Engineer: The target is a DUF1491 family protein from Pedomonas, possibly just one domain of it, and the binder is a nanobody.

Target: MMLPRLATRVWVSALVRRCNVQGVAATVIRHGYDEAGAVLLLARHRSGECQLFGATQQGIGQQDGGQRAWLALTGREPVSEADAEAIIEKQRRFDPDLWVVELETDTPQDFLDEVVLSQ

Starting nanobody: QVQLVESGGGLVQPGGSLRLSCAASGFTLRSYTMGWFRQDPGKEREFVAALRRGRDTAAYADSVKGRFTISRDNAKNTLYLQMNNPKPEDTAVYYCARAVVLFLTPDDYLYDYWGQGTQVTVSS

Numbering each chain sequentially, where is the site?

Analyst: It spans the target's strand and loop from Gly54 to Ile60, the nearby Leu40, Leu71 and Leu73, a helix bearing Lys90, Gln91 and Phe94, and the loop with Asp95 and Asp97. Target Arg5 and Tyr33 also take part. All structures and changes in binding here are computed, not measured.

Engineer: With the starting nanobody as the reference, what do T33R and F103Y do?

Analyst: Thr33 in CDR1 grazes target Gln57, while Phe103 in CDR3 nestles among target Ala38, Leu40, Gln91, Asp95 and Leu98. Predicted binding is greatly reduced. The mutant has no reliable pose. A hydroxyl may suit that partly greasy pocket poorly, or arginine may be too large.

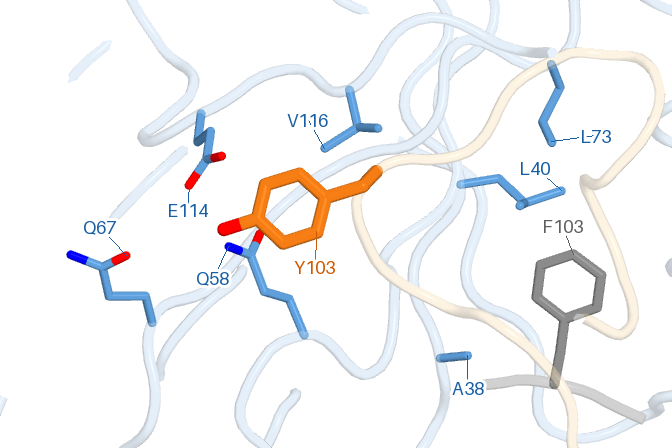
F103Y laid onto the reference pose near target Ala38, Leu40 and Leu73, with the old side chain gray, the new one orange and target residues blue. Here and below, any dashes link polar atoms that lie close in one sampled model; the description keeps to bonds found in a majority of the models.

Engineer: What about Y32K with L110H?

Analyst: Tyr32 in CDR1 rests against target Gln57, and Leu110 in CDR3 brushes target Leu71 and Gln91. The pair reduces predicted binding. Both new residues keep similar contacts, but binder Thr105 loses its hydrogen bond to target Gln91. Placing polar histidine beside the target's leucines may be part of the cost.

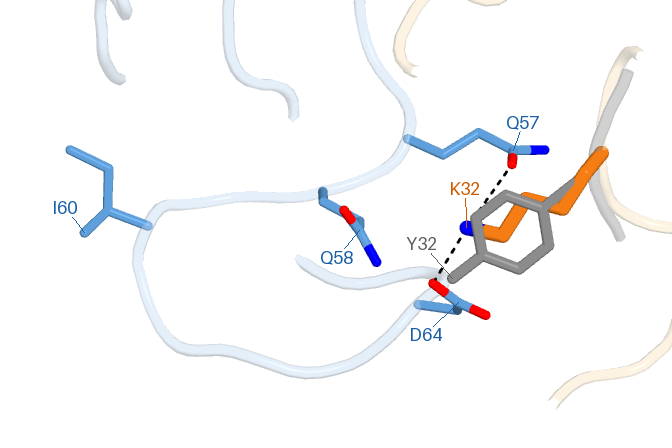
Y32K beside target Gln57, Gln58, Ile60 and Asp64.

Engineer: And T105N alone?

Analyst: Thr105 in CDR3 hydrogen-bonds to target Gln91. Predicted binding is sharply reduced, and no dependable pose emerges. Asparagine is also polar, so threonine's branched shape may matter to the loop.

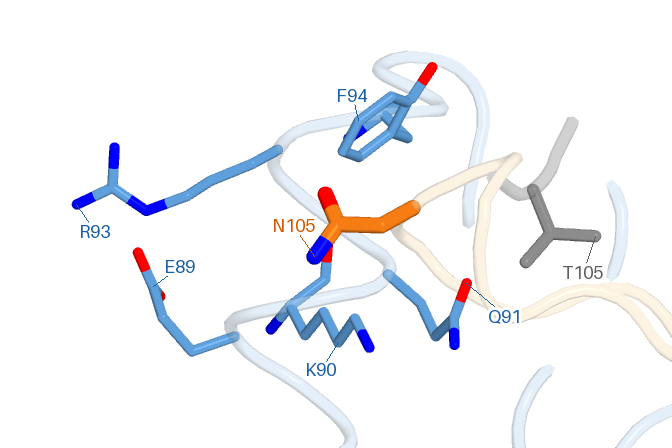
T105N laid onto the reference pose near target Lys90, Gln91 and Phe94.

Engineer: How do R52N and V100L fare?

Analyst: Arg52 in CDR2 forms salt bridges with target Asp95 and Asp97 and hydrogen-bonds to the backbone of target Ala36. Val100 in CDR3 pairs backbone to backbone with target Gln57. Predicted binding is improved, and this mutant becomes the reference. Asn52 only skims the aspartates, while Leu100 keeps the pairing, adds a backbone hydrogen bond to target Thr56 and reaches target Leu71. Better nonpolar packing may outweigh the lost salt bridges, though neither substitution is isolated.

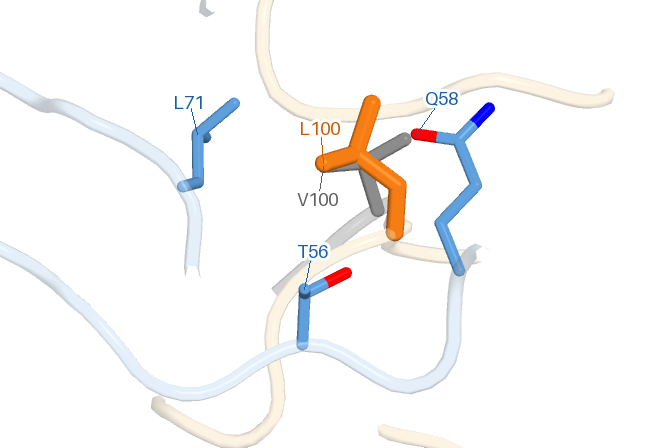
V100L with target Thr56, Gln58 and Leu71.

Engineer: What happens with L102I and T105N?

Analyst: Leu102 in CDR3 lies along target Ala55, Thr56 and Gln57, pairing its backbone with that alanine's, and Thr105 bonds to target Gln91. There is a large reduction in predicted binding. The pose shifts, Ile102 meets target Ala38 and Gln57 without the backbone pairing, and Asn105 makes no hydrogen bond. T105N was damaging alone, so isoleucine's share is uncertain.

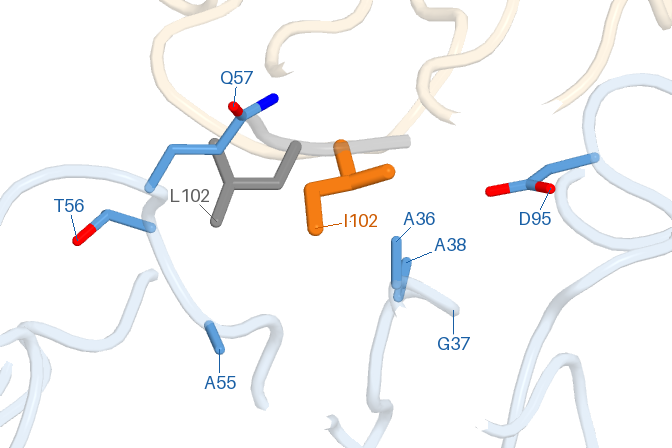
L102I among target Ala38, Ala55, Thr56 and Gln57.

Engineer: And P106Y with D107S?

Analyst: In CDR3, Pro106 sits against target Phe94, while Asp107 has a salt bridge to target Lys90 and a hydrogen bond to target Gln91. Predicted binding is reduced. Tyr106 still meets the ring, but Ser107 holds no lasting contact. Losing the charge pair or proline's rigidity could explain it.

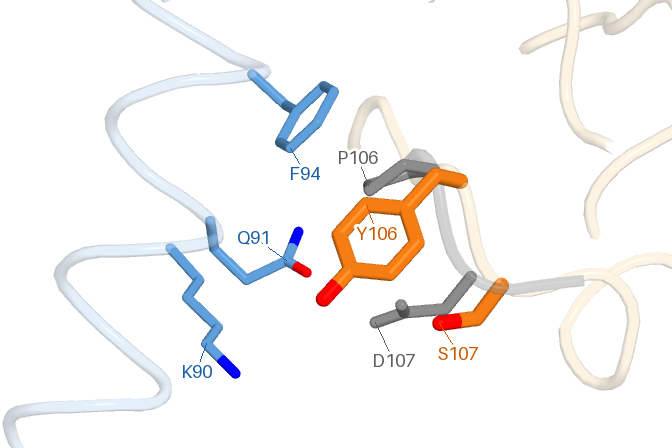
P106Y and D107S beside target Lys90, Gln91 and Phe94.

Engineer: What does N52G do?

Analyst: Asn52 lightly touches target Asp95 and Asp97. Predicted binding is essentially unchanged, so the reference keeps asparagine. Glycine makes no steady contact, and binder Thr105 and Asp107 lose their hydrogen bonds to target Gln91. Apparently neither those bonds nor the asparagine side chain contributes much.

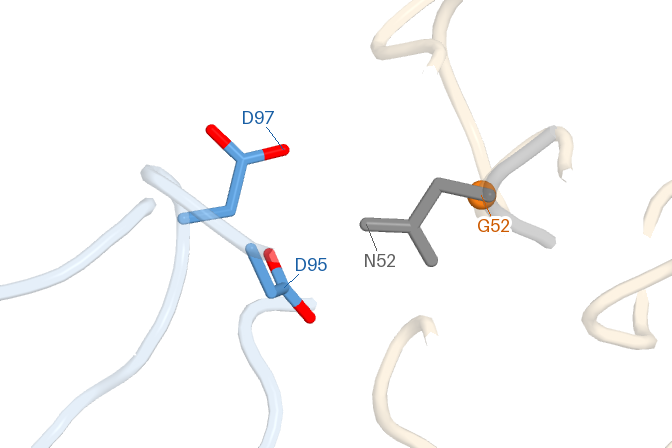
N52G near target Asp95 and Asp97.

Engineer: How about S31H with L104Y?

Analyst: Ser31 in CDR1 makes a backbone hydrogen bond to target Gln57. Leu104 in CDR3 leans on target Phe94 and Asp95, with a backbone hydrogen bond to the latter. This mutant's predicted binding is strongly reduced. His31 keeps its bond and reaches target Met2, whereas Tyr104 keeps its neighbors but loses its bond. The larger ring may fit poorly, although histidine could share the blame.

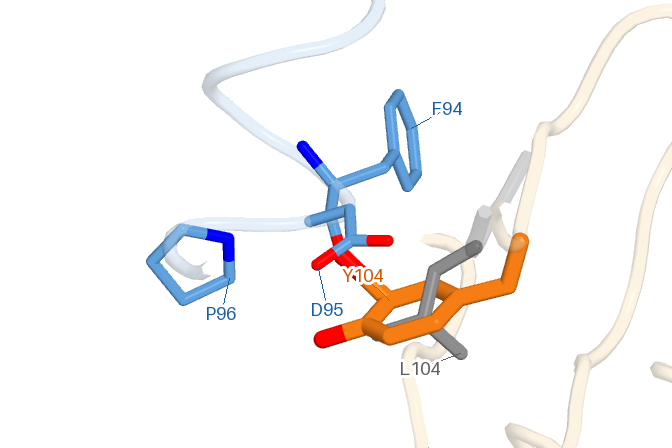
L104Y against target Phe94, Asp95 and Pro96.

Engineer: And Y32T with T57Y?

Analyst: Tyr32 contacts target Gln57, and Thr57 in CDR2 contacts target Pro96. The substitutions leave predicted binding about the same and are not kept. Each new residue retains its partner, suggesting that these positions tolerate different sizes, unless opposing effects cancel.

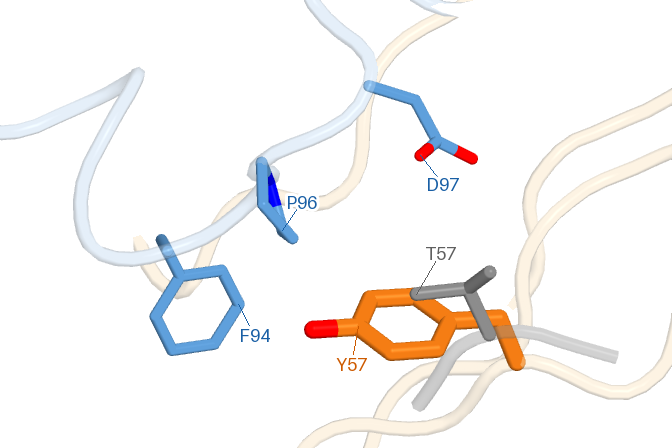
T57Y near target Phe94, Pro96 and Asp97.

Engineer: What comes of F27P and L102E?

Analyst: Phe27 in CDR1 has no persistent target contact, and Leu102 lies along target Ala55, Thr56 and Gln57. The pair improves predicted binding, and both enter the reference. Pro27 also stays off the target. Glu102 preserves the backbone pairing with target Ala55 and gains a salt bridge with target Arg5. That charge pair is the likeliest reason, though proline could affect CDR1's shape.

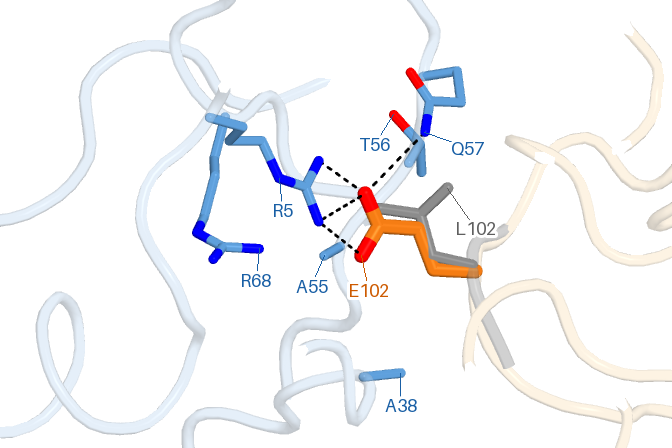
L102E with target Arg5, Ala55, Thr56 and Arg68.

Engineer: What about V101F?

Analyst: Valine at this CDR3 position only grazes target Ala55, Thr56 and Leu71. Predicted binding is improved, making this mutant the reference. Phe101 settles against target Gly54, Thr56, Leu71 and Leu73. Its ring probably covers a largely nonpolar patch that valine is too short to reach fully.

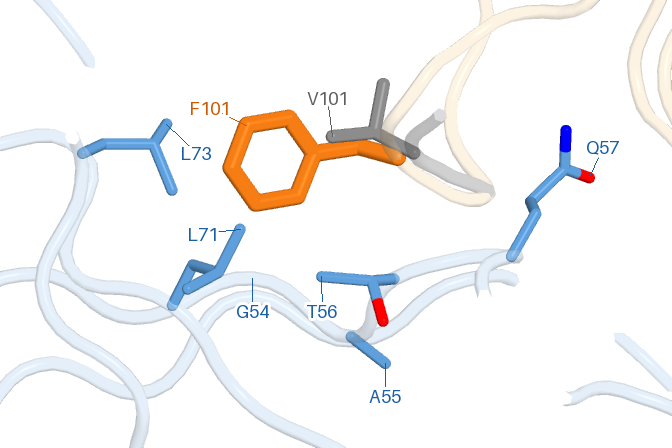
V101F among target Gly54, Thr56, Leu71 and Leu73.

Engineer: And A59Q with E102D?

Analyst: Ala59 in CDR2 touches target Phe94, while Glu102 engages target Arg5 and Ala55. Predicted binding is practically unchanged, and the reference stands. Gln59 adds a hydrogen bond to the backbone of target Phe94. Asp102 keeps both the salt bridge and the backbone pairing, so the shorter acid seems adequate here.

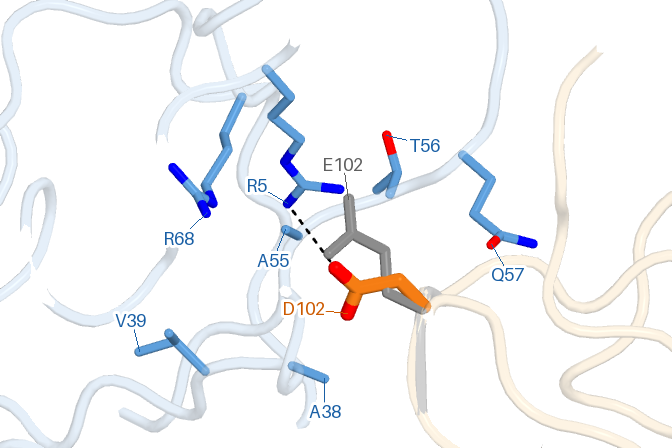
E102D near target Arg5, Ala38, Ala55 and Gln57.

Engineer: What if E102D comes with R55I?

Analyst: Arg55 in CDR2 lies against target Tyr33 and forms a salt bridge with target Asp97, while Glu102 pairs with target Arg5. This combination reduces predicted binding. Ile55 holds no steady contact, and Asp102 keeps its backbone pairing but lacks the salt bridge. Since aspartate was tolerated alongside A59Q, losing arginine is the likelier cause, perhaps compounded by the shorter acid.

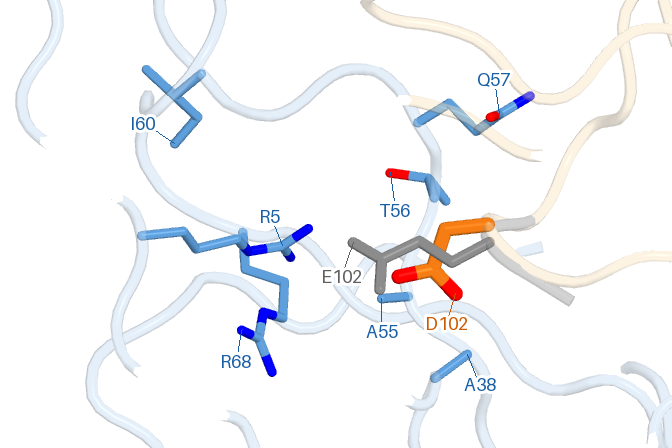
E102D with target Arg5, Ala55, Ile60 and Arg68.

Engineer: How does L104F fare?

Analyst: Leu104 meets target Phe94 and Asp95, bonding to the aspartate through its backbone. Predicted binding is reduced. Phenylalanine keeps the same contacts, so they don't explain the result. Together with the tyrosine mutant, it suggests that a flat ring suits this spot less well than leucine.

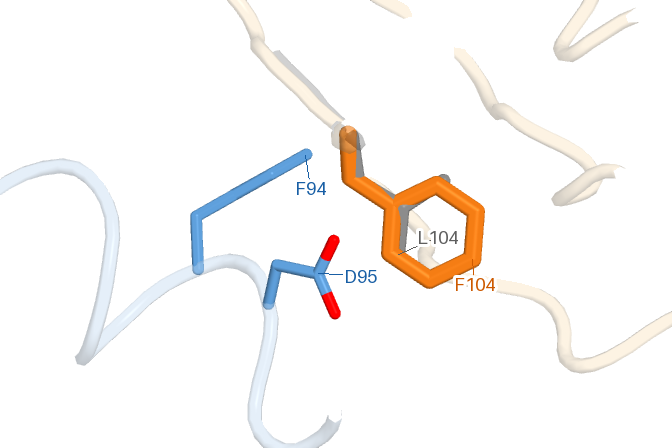
L104F beside target Phe94 and Asp95.

Engineer: And R98Q with F101W?

Analyst: Arg98 in CDR3 rests on target Gln57, and Phe101 covers target Gly54, Thr56, Leu71 and Leu73. Predicted binding is reduced by a wide margin. Gln98 loses contact, and Trp101 trades target Gly54 and Leu73 for target Ala55 and Trp70. Binder Thr33 and Ala99 also lose backbone hydrogen bonds to target Gln57. Either substitution could be disturbing the fit around that glutamine.

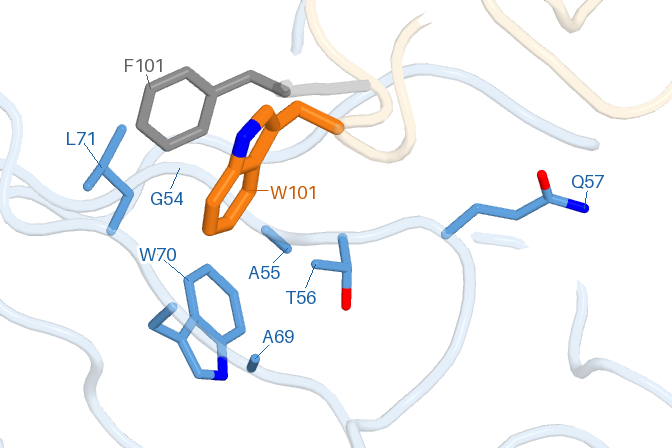
F101W among target Ala55, Thr56, Trp70 and Leu71.

Engineer: What do G54I and D107Y do?

Analyst: The binder's Gly54, in CDR2, brushes target Tyr33 and Ala36, and Asp107 pairs with target Lys90. The result is reduced predicted binding. Ile54 makes fuller contact with both neighbors, while Tyr107 lies against the lysine without a salt bridge. The added packing may not repay the loss of that charge pair or of glycine's flexibility.

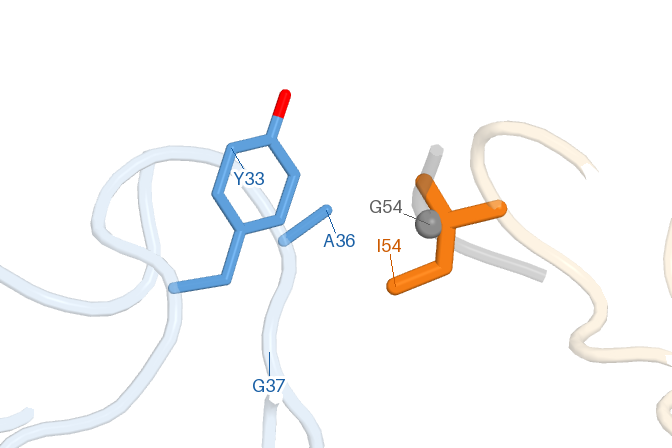
G54I near target Tyr33, Ala36 and Gly37.

Engineer: Which design is best overall?

Analyst: The reference carrying F27P, R52N, V100L, V101F and L102E. Its predicted binding is greatly improved over the start, and its interface is modelled with confidence.

Final nanobody: QVQLVESGGGLVQPGGSLRLSCAASGPTLRSYTMGWFRQDPGKEREFVAALNRGRDTAAYADSVKGRFTISRDNAKNTLYLQMNNPKPEDTAVYYCARALFEFLTPDDYLYDYWGQGTQVTVSS

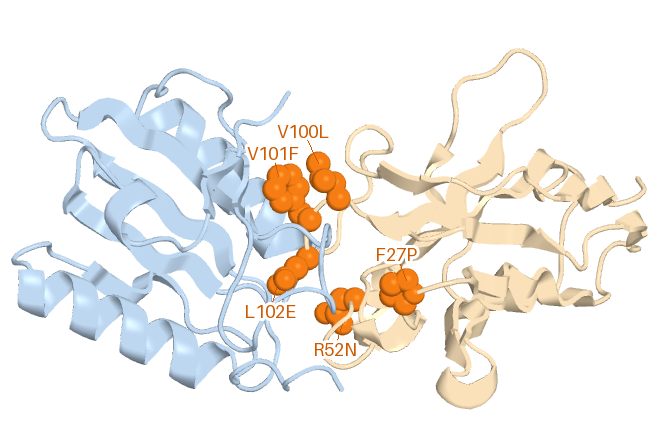
The whole final complex, with the target pale blue, the binder pale orange and side chains that differ from the start as orange spheres.

Engineer: What does this target want from a binder?

Analyst: The predictions favor a CDR3 whose backbone, at positions 100 and 102, pairs with target Gln57 and Ala55. Along it, they favor nonpolar Leu100 and Phe101 by target Leu71, an acid at 102 facing target Arg5, and Phe103 against target Leu40 and Leu73. Of the substitutions kept, only V101F is shown to help on its own.

Around that core, they favor binder Leu104 and Pro106 against target Phe94, threonine at 105, and complementary charges, with binder Asp107 facing target Lys90 and binder Arg55 facing target Asp97. Binder Thr33, Arg98 and Ala99 help hold target Gln57.

The clearest things to avoid are asparagine at 105 and an aromatic ring at 104. Paired substitutions also argue, less directly, against tyrosine at 103, tryptophan at 101, and removing the binder's charges at 55, 98 or 107.